User: Which surface of the target does this minibinder cover? The target is a ubiquitin-like domain-containing protein from Saccharomycetales.

Target: MSEAAENVKPEGTGSTPVDVHINVKVTDNDSEVFFKIKPTTPLRKLTDSFCSRVGKDKSQLRFLYEGEAINDTDTAGDLGIQSGDIIEAHQEQLGGR

Starting binder: SNPIDEIENIIISFLLLITKILDDIIFILKKIAEKSGSDEAMLIHLRVKAIFNPIITELMEIVFELEERNERRRREEERRRGGNQ

Backbone model:
Amino acid sequence: MSEAAENVKPEGTGSTPVDVHINVKVTDNDSEVFFKIKPTTPLRKLTDSFCSRVGKDKSQLRFLYEGEAINDTDTAGDLGIQSGDIIEAHQEQLGGR
Amino acid sequence: SNPIDEIENIIISFLLLITKILDDIIFILKKIAEKSGSDEAMLIHLRVKAIFNPIITELMEIVFELEERNERRRREEERRRGGNQ
């Protein structure tokens, strides 16, 4: 008897039938902040709140979803973010002299 | 109307105040744990954080909802005024 299937089937439809909230985690490797938002919520609300909570300047961080930079005007629906997904905050290394 | 907007703004301000207080408590406990180097202080900080962070998450969800309602009403008023005539 073997248990080999770690196949997780995400909901494949991008349609949100009702006022459904999704849970999104924002992390910078040291801190994790969880947000409950609608797909229509501007992501700037998450990134602003994350920075306020961890005590970092937003200009010091880059926010990525699946390796791509997030714009302040994007929404979770715009990027197809699903519940349980992660937004990564990385230090903005503008050390280029 | 103005009365509904005022009530929702008061609620938003109150919820934001609560989240700030909870967040400040977490931060202060972190500073105490770091300054003391005590495992017990760190455990207290982590336990309080684990309790308060979900509460803050739920409170911020309500704030975002109320802010969205206010923004929707403001856009509706601008459409009516910007409709010319």

Advisor: It covers the target's strand from Glu32 to Ile37, nearby loop residues His21 and Lys38, and a helix bearing Lys45 and Arg53. This patch mixes positive charges with hydrophobic side chains. The binder's second helix makes most of the contacts, while its first reaches target Arg53. All structures and binding changes here are computed, not measured.

User: In the binder's second helix, Asn53 hydrogen-bonds to the target's Arg53. What does Asn53Asp do?

Advisor: The modelled interface improves. Aspartate forms a salt bridge with that arginine, probably helping by adding a complementary charge at almost the same size. This becomes the running best.

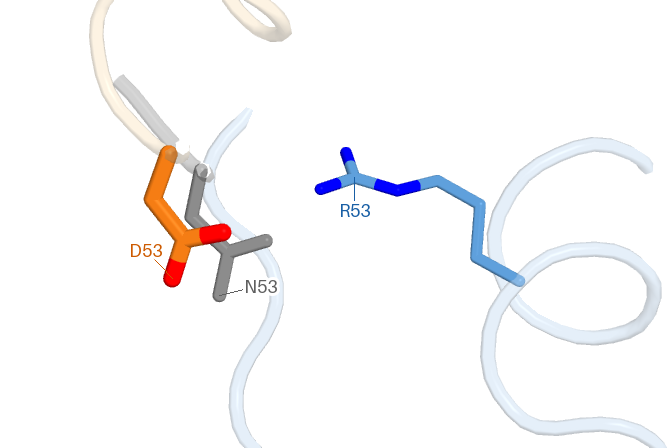
Asn53Asp beside target Arg53, with old side chains gray, new ones orange and target residues blue. These views use one predicted model apiece and draw its polar contacts as dashes; some don't hold up in repeat predictions, and the text doesn't count them.

User: Asp23, in the first helix, packs against target Arg53 and forms a salt bridge with it. How does Asp23Glu fare?

Advisor: It is predicted to be damaging, so Asp23 stays. Glutamate keeps the charge but finds no stable contact here, suggesting that the shorter side chain positions it better.

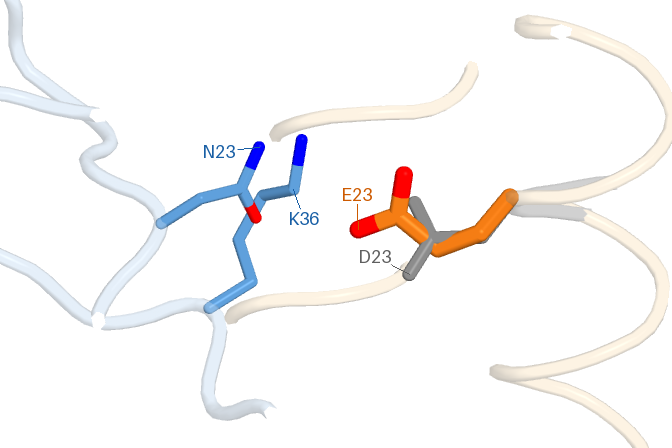
Asp23Glu with target Asn23 and Lys36, the old binder overlaid on the new pose.

User: What about Ile10Val + Glu61Tyr? Ile10 has no lasting target contact, while Glu61 hydrogen-bonds to target His21 and lies against it and Lys36.

Advisor: The predicted effect is positive, and both mutations are kept. Val10 also stays clear of the target, whereas Tyr61 rests on His21, Lys36 and Ile37. The ring's broader packing is the likelier cause, though the pair is not separated.

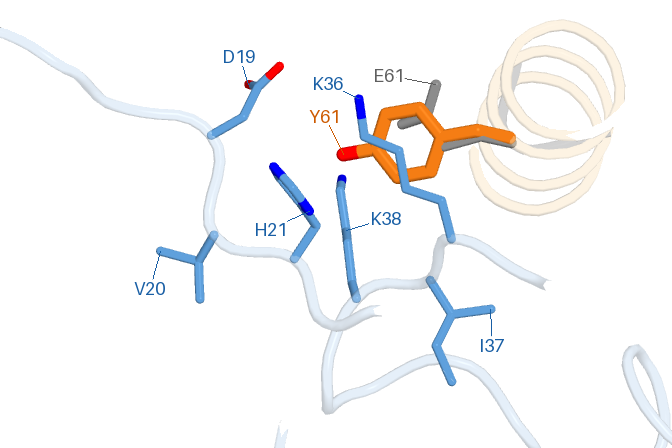
Glu61Tyr near target His21, Lys36 and Ile37.

User: Asp23 pairs with target Arg53, and Glu58, in the second helix, with target Lys36. What happens with Asp23Trp + Glu58Arg?

Advisor: The modelled interface deteriorates sharply, and no reliable binding arrangement emerges. Removing two salt bridges and placing a positive charge near a lysine could both contribute. The running best stands.

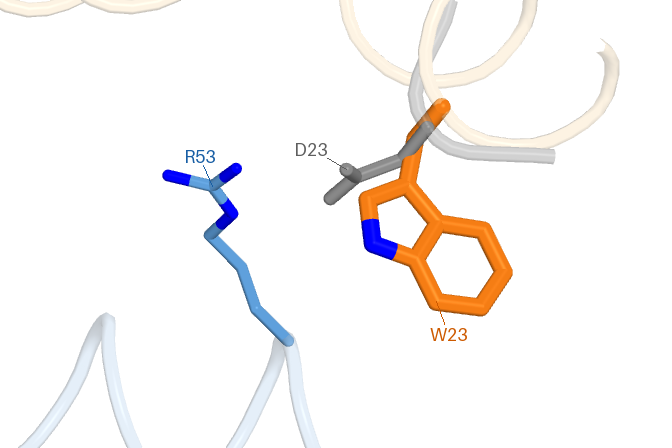
Asp23Trp near target Arg53, overlaid on the earlier pose.

User: And Thr19Val + Ile56Gln? Thr19, in the first helix, makes no steady contact, and Ile56 leans on target Arg53.

Advisor: Together they are predicted to be beneficial and join the running best. Both new residues pack against the arginine, and Gln56 hydrogen-bonds to it. Enclosing it more fully may explain the gain. Binder Asp53 now touches target Phe34, but also sits near the like charge of Glu32.

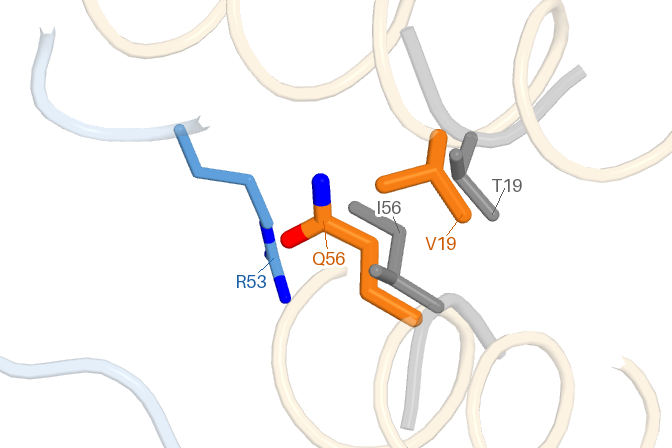
Thr19Val and Ile56Gln around target Arg53.

User: How about Asp23Gln + Glu58Tyr, at the acids paired with target Arg53 and Lys36?

Advisor: This design is predicted to be strongly deleterious and is dropped, with its placement on the target uncertain. Neutral side chains cannot form either salt bridge, which suggests that at least one of those charges matters.

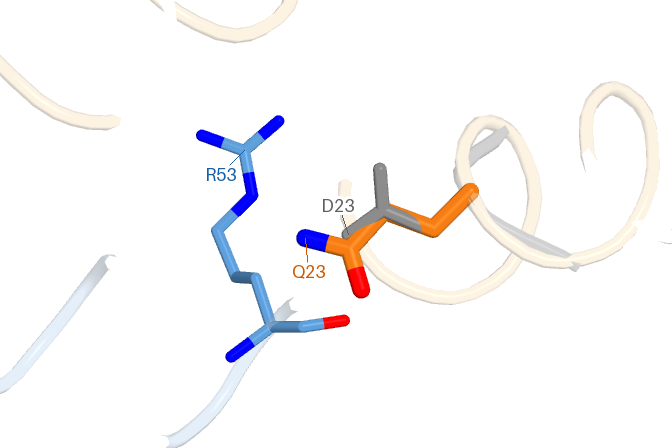
Asp23Gln near target Arg53, overlaid on the earlier pose.

User: Thr57 hydrogen-bonds to the backbone of target Phe34 and touches Phe35 and Lys36. Tyr61 lies on target Lys36 and Ile37. What does Thr57Val + Tyr61Lys do?

Advisor: The predicted effect is strongly negative, leaving no dependable pose, and neither mutation is kept. Lysine trades a ring for a positive charge beside target Lys36, a plausible cause, although valine may share responsibility.

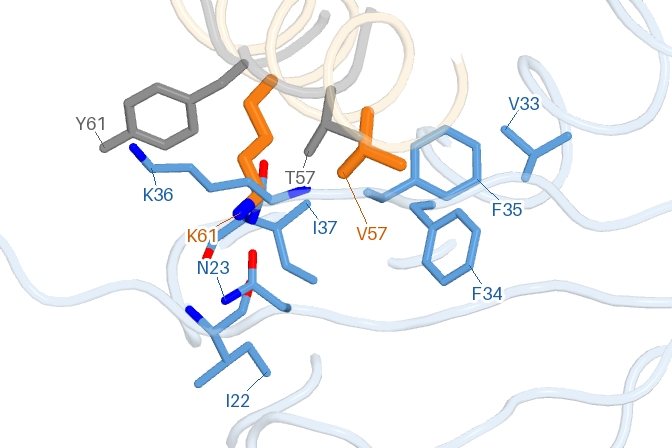
Thr57Val and Tyr61Lys by target Phe34 through Ile37, overlaid on the earlier pose.

User: What of Val19Tyr + Thr57Arg? Val19 touches target Arg53, and Thr57 sits against the target's strand.

Advisor: The modelled interface deteriorates greatly, so the running best is unchanged. The complex is too uncertain to assign contacts, but both replacements are much larger, and either might crowd the target.

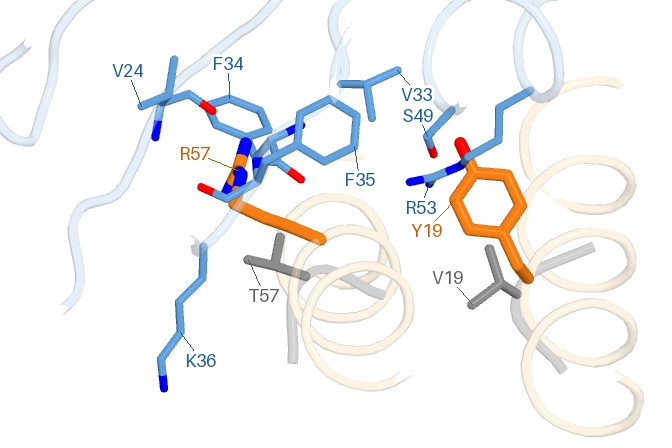
Val19Tyr and Thr57Arg by target Phe34, Phe35 and Arg53, overlaid on the earlier pose.

User: And Thr57Ala alone, at the residue that hydrogen-bonds to target Phe34's backbone?

Advisor: It is predicted to be advantageous and is carried forward. Alanine gives up the hydrogen bond but still packs on target Phe35. Binder Tyr61 gains contact with target Lys38, and binder Asp53 no longer lies close to Glu32. A smaller side chain may let the helix settle more comfortably against the strand.

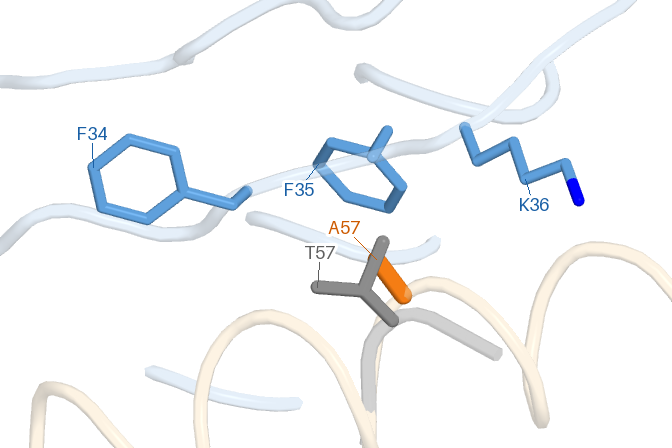
Thr57Ala against target Phe34, Phe35 and Lys36.

User: Further along that helix, Phe64 nestles against target Phe35, Ile37 and Lys45, while Glu68 grazes Lys38. How does Phe64Ser + Glu68Lys fare?

Advisor: It is predicted to be severely damaging and is set aside, with no trustworthy pose. Serine probably leaves the hydrophobic patch uncovered, and the new lysine may be repelled by target Lys38.

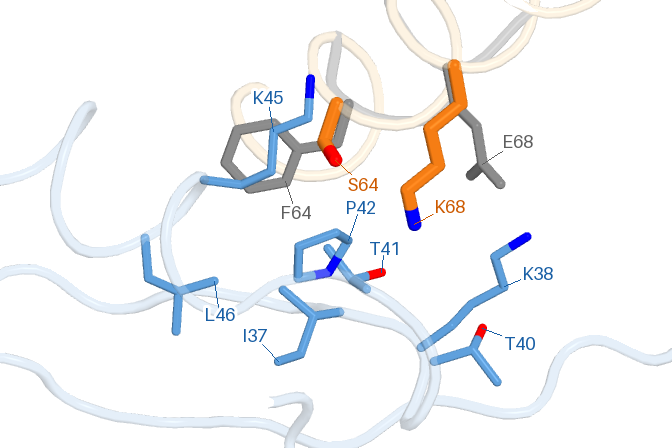
Phe64Ser and Glu68Lys by target Ile37, Lys38 and Lys45, overlaid on the earlier pose.

User: What about Tyr61Leu + Phe64Met? Between them, the two rings cover target Phe35 through Lys38, plus Lys45.

Advisor: The modelled interface deteriorates badly, and both rings stay. No convincing arrangement is found even though both replacements are hydrophobic, so a flat aromatic shape seems important at one or both positions.

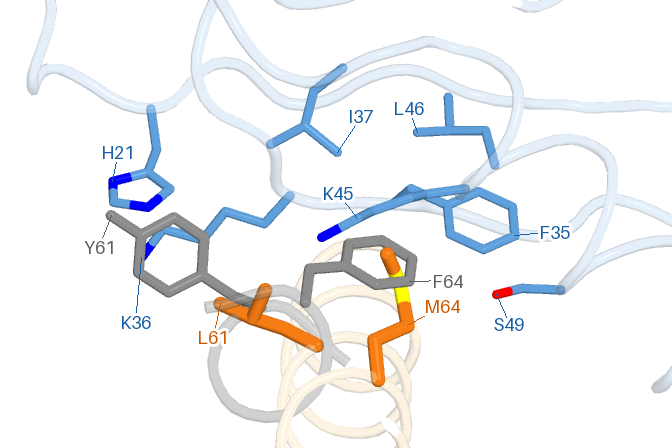
Tyr61Leu and Phe64Met near target Phe35, Lys36, Ile37 and Lys45.

User: Gln56 hydrogen-bonds to target Arg53. What does Gln56Ala do?

Advisor: It is predicted to be neutral, and Gln56 remains. Alanine only brushes the arginine, while binder Lys49 gains contact with target Glu32 and binder Asp53 moves near that acid again. The hydrogen bond appears dispensable.

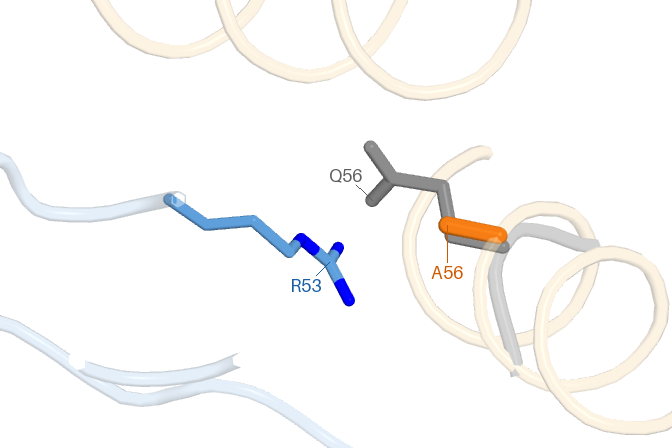
Gln56Ala beside target Arg53.

User: And Asp23Glu + Met60Ile? Asp23 forms its salt bridge with target Arg53, and Met60 lightly touches target Ser49 and Arg53.

Advisor: The predicted effect is negative, so neither is adopted. Glu23 keeps the salt bridge this time and Ile60 packs on target Phe35, but binder Glu71 loses its bridge to target Lys45. That loss may contribute, as may Glu23, which was unfavorable alone.

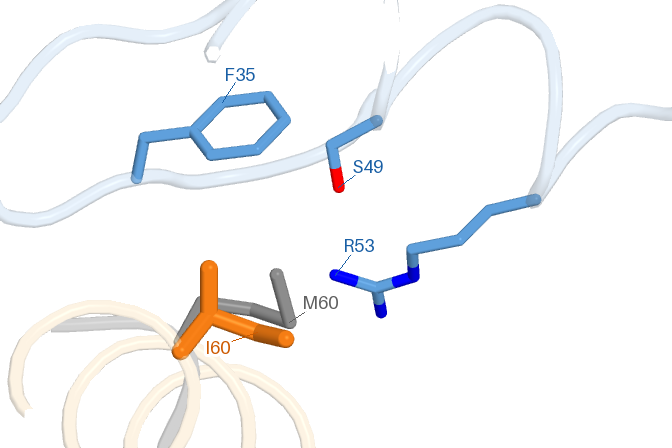
Met60Ile near target Phe35, Ser49 and Arg53.

User: How does Phe64Asn fare, replacing the ring that lies on target Phe35, Ile37 and Lys45?

Advisor: It is predicted to be deleterious, and Phe64 is retained. Asparagine makes only faint contact with Lys45. Binder Tyr61 trades target Ile37 for His21, and Glu71 loses its bridge to Lys45. A small polar group apparently cannot replace the ring's hydrophobic packing.

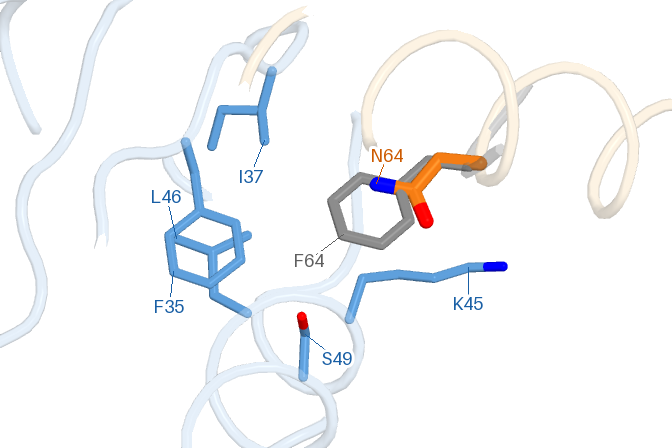
Phe64Asn by target Phe35, Ile37 and Lys45.

User: Val19 rests against target Arg53. What about Val19Ile?

Advisor: It is predicted to be tolerated, without a clear gain, so Val19 stays. Isoleucine packs on the same arginine, and its extra carbon seems to add little.

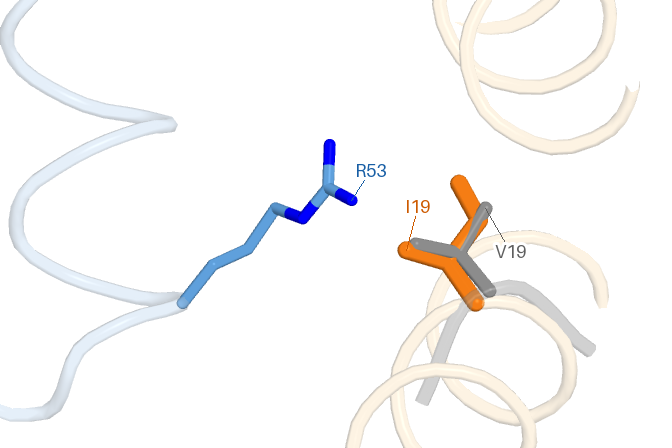
Val19Ile beside target Arg53.

User: Tyr61 spans target Lys36, Ile37 and Lys38. What happens with Tyr61Phe?

Advisor: The modelled interface is about as good as before, and the running best keeps tyrosine. Phenylalanine holds all three contacts and adds target His21, suggesting that the ring matters more than the hydroxyl.

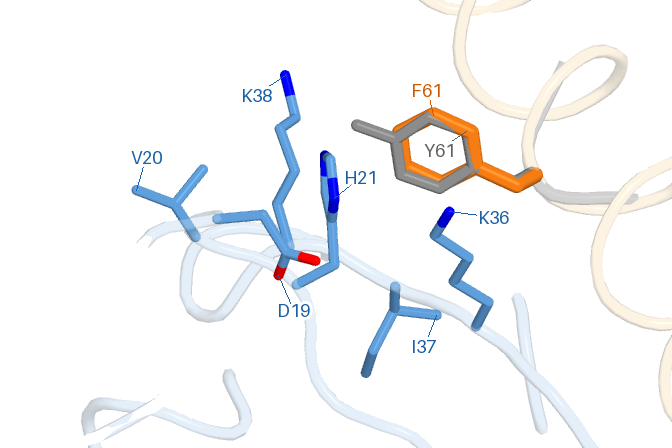
Tyr61Phe near target His21, Lys36, Ile37 and Lys38.

User: What does Gln56Asp do to the position that hydrogen-bonds with target Arg53?

Advisor: The predicted effect is neutral, so glutamine stays. Aspartate makes a salt bridge with the arginine, but binder Glu71 loses its bridge to target Lys45 and binder Asp53 approaches target Glu32. These changes may cancel, or position 56 may simply contribute little.

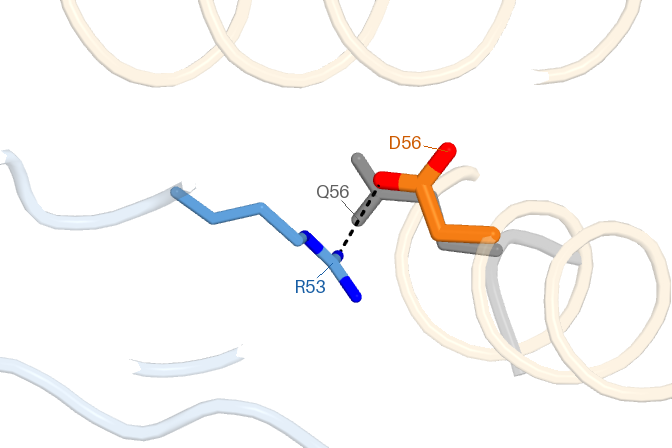
Gln56Asp beside target Arg53.

User: Binder Asp53 touches target Phe34, and Glu58 pairs with target Lys36. How does Asp53Lys + Glu58Tyr fare?

Advisor: It is predicted to be highly damaging and is discarded, with no well-defined complex. Tyrosine cannot keep the salt bridge, and the added lysine may suit this positive surface poorly. Their shares cannot be separated.

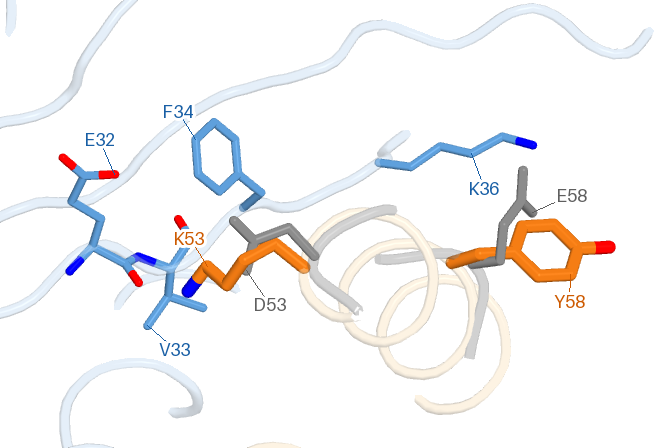
Asp53Lys and Glu58Tyr by target Glu32, Phe34 and Lys36, overlaid on the earlier pose.

User: And Asp53Trp + Ala57Phe, at the residues lying against target Phe34 and Phe35, respectively?

Advisor: The modelled interface deteriorates steeply, and the running best holds. No credible pose results, perhaps because two bulky rings cannot fit where the helix runs close to the strand.

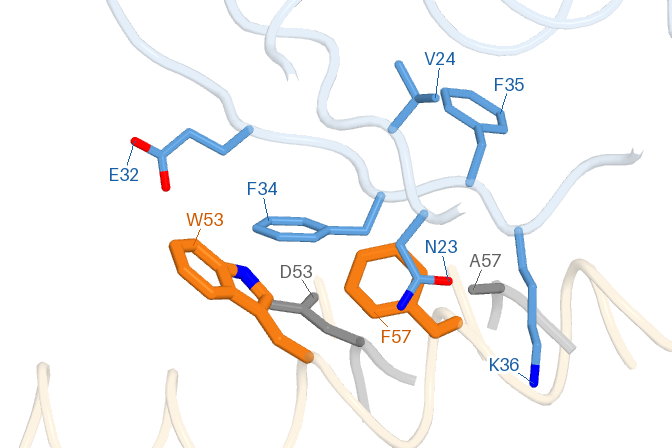
Asp53Trp and Ala57Phe near target Glu32, Phe34 and Phe35.

User: Which design is best overall?

Advisor: The one carrying Ile10Val + Thr19Val + Asn53Asp + Ile56Gln + Thr57Ala + Glu61Tyr. Its modelled interface is far better than the starting one and is predicted with confidence.

Final binder: SNPIDEIENVIISFLLLIVKILDDIIFILKKIAEKSGSDEAMLIHLRVKAIFDPIQAELMYIVFELEERNERRRREEERRRGGNQ

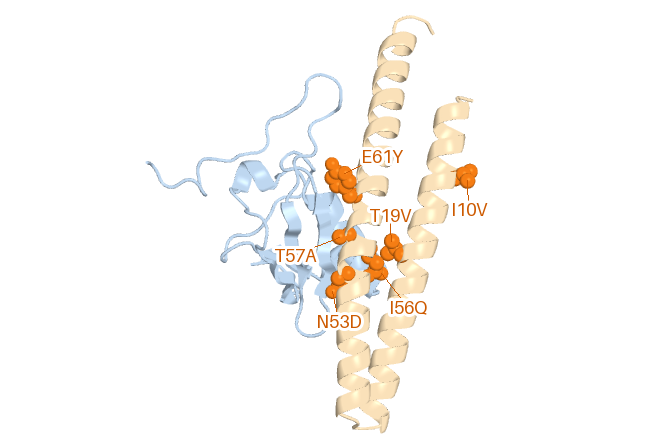
The whole final complex, with the target pale blue, the binder pale orange and side chains that differ from the start as orange spheres.

User: What does this target want from a binder?

Advisor: The predictions favor aromatic packing bordered by acids. Binder Phe64 covers target Phe35 and Ile37, and either tyrosine or phenylalanine at binder position 61 lies across target Lys36 to Lys38. Alanine suits position 57, close against the strand.

Around target Arg53, they favor aspartate over glutamate at binder position 23, and accept valine or isoleucine at 19. Aspartate is preferred to asparagine at binder position 53, although it ends up against target Phe34. Position 56 is permissive, taking glutamine, alanine or aspartate.

Binder Glu58, Glu65, Glu67 and Glu71 pair with the target's Lys36, Lys38, Lys45 and Arg44, though none is mutated alone. The predictions argue against giving up the rings or the acids at 23 and 58, adding positive charge opposite the target's lysines, and putting bulk at 57. Much of that caution comes from paired mutations, so it is less certain for any single position.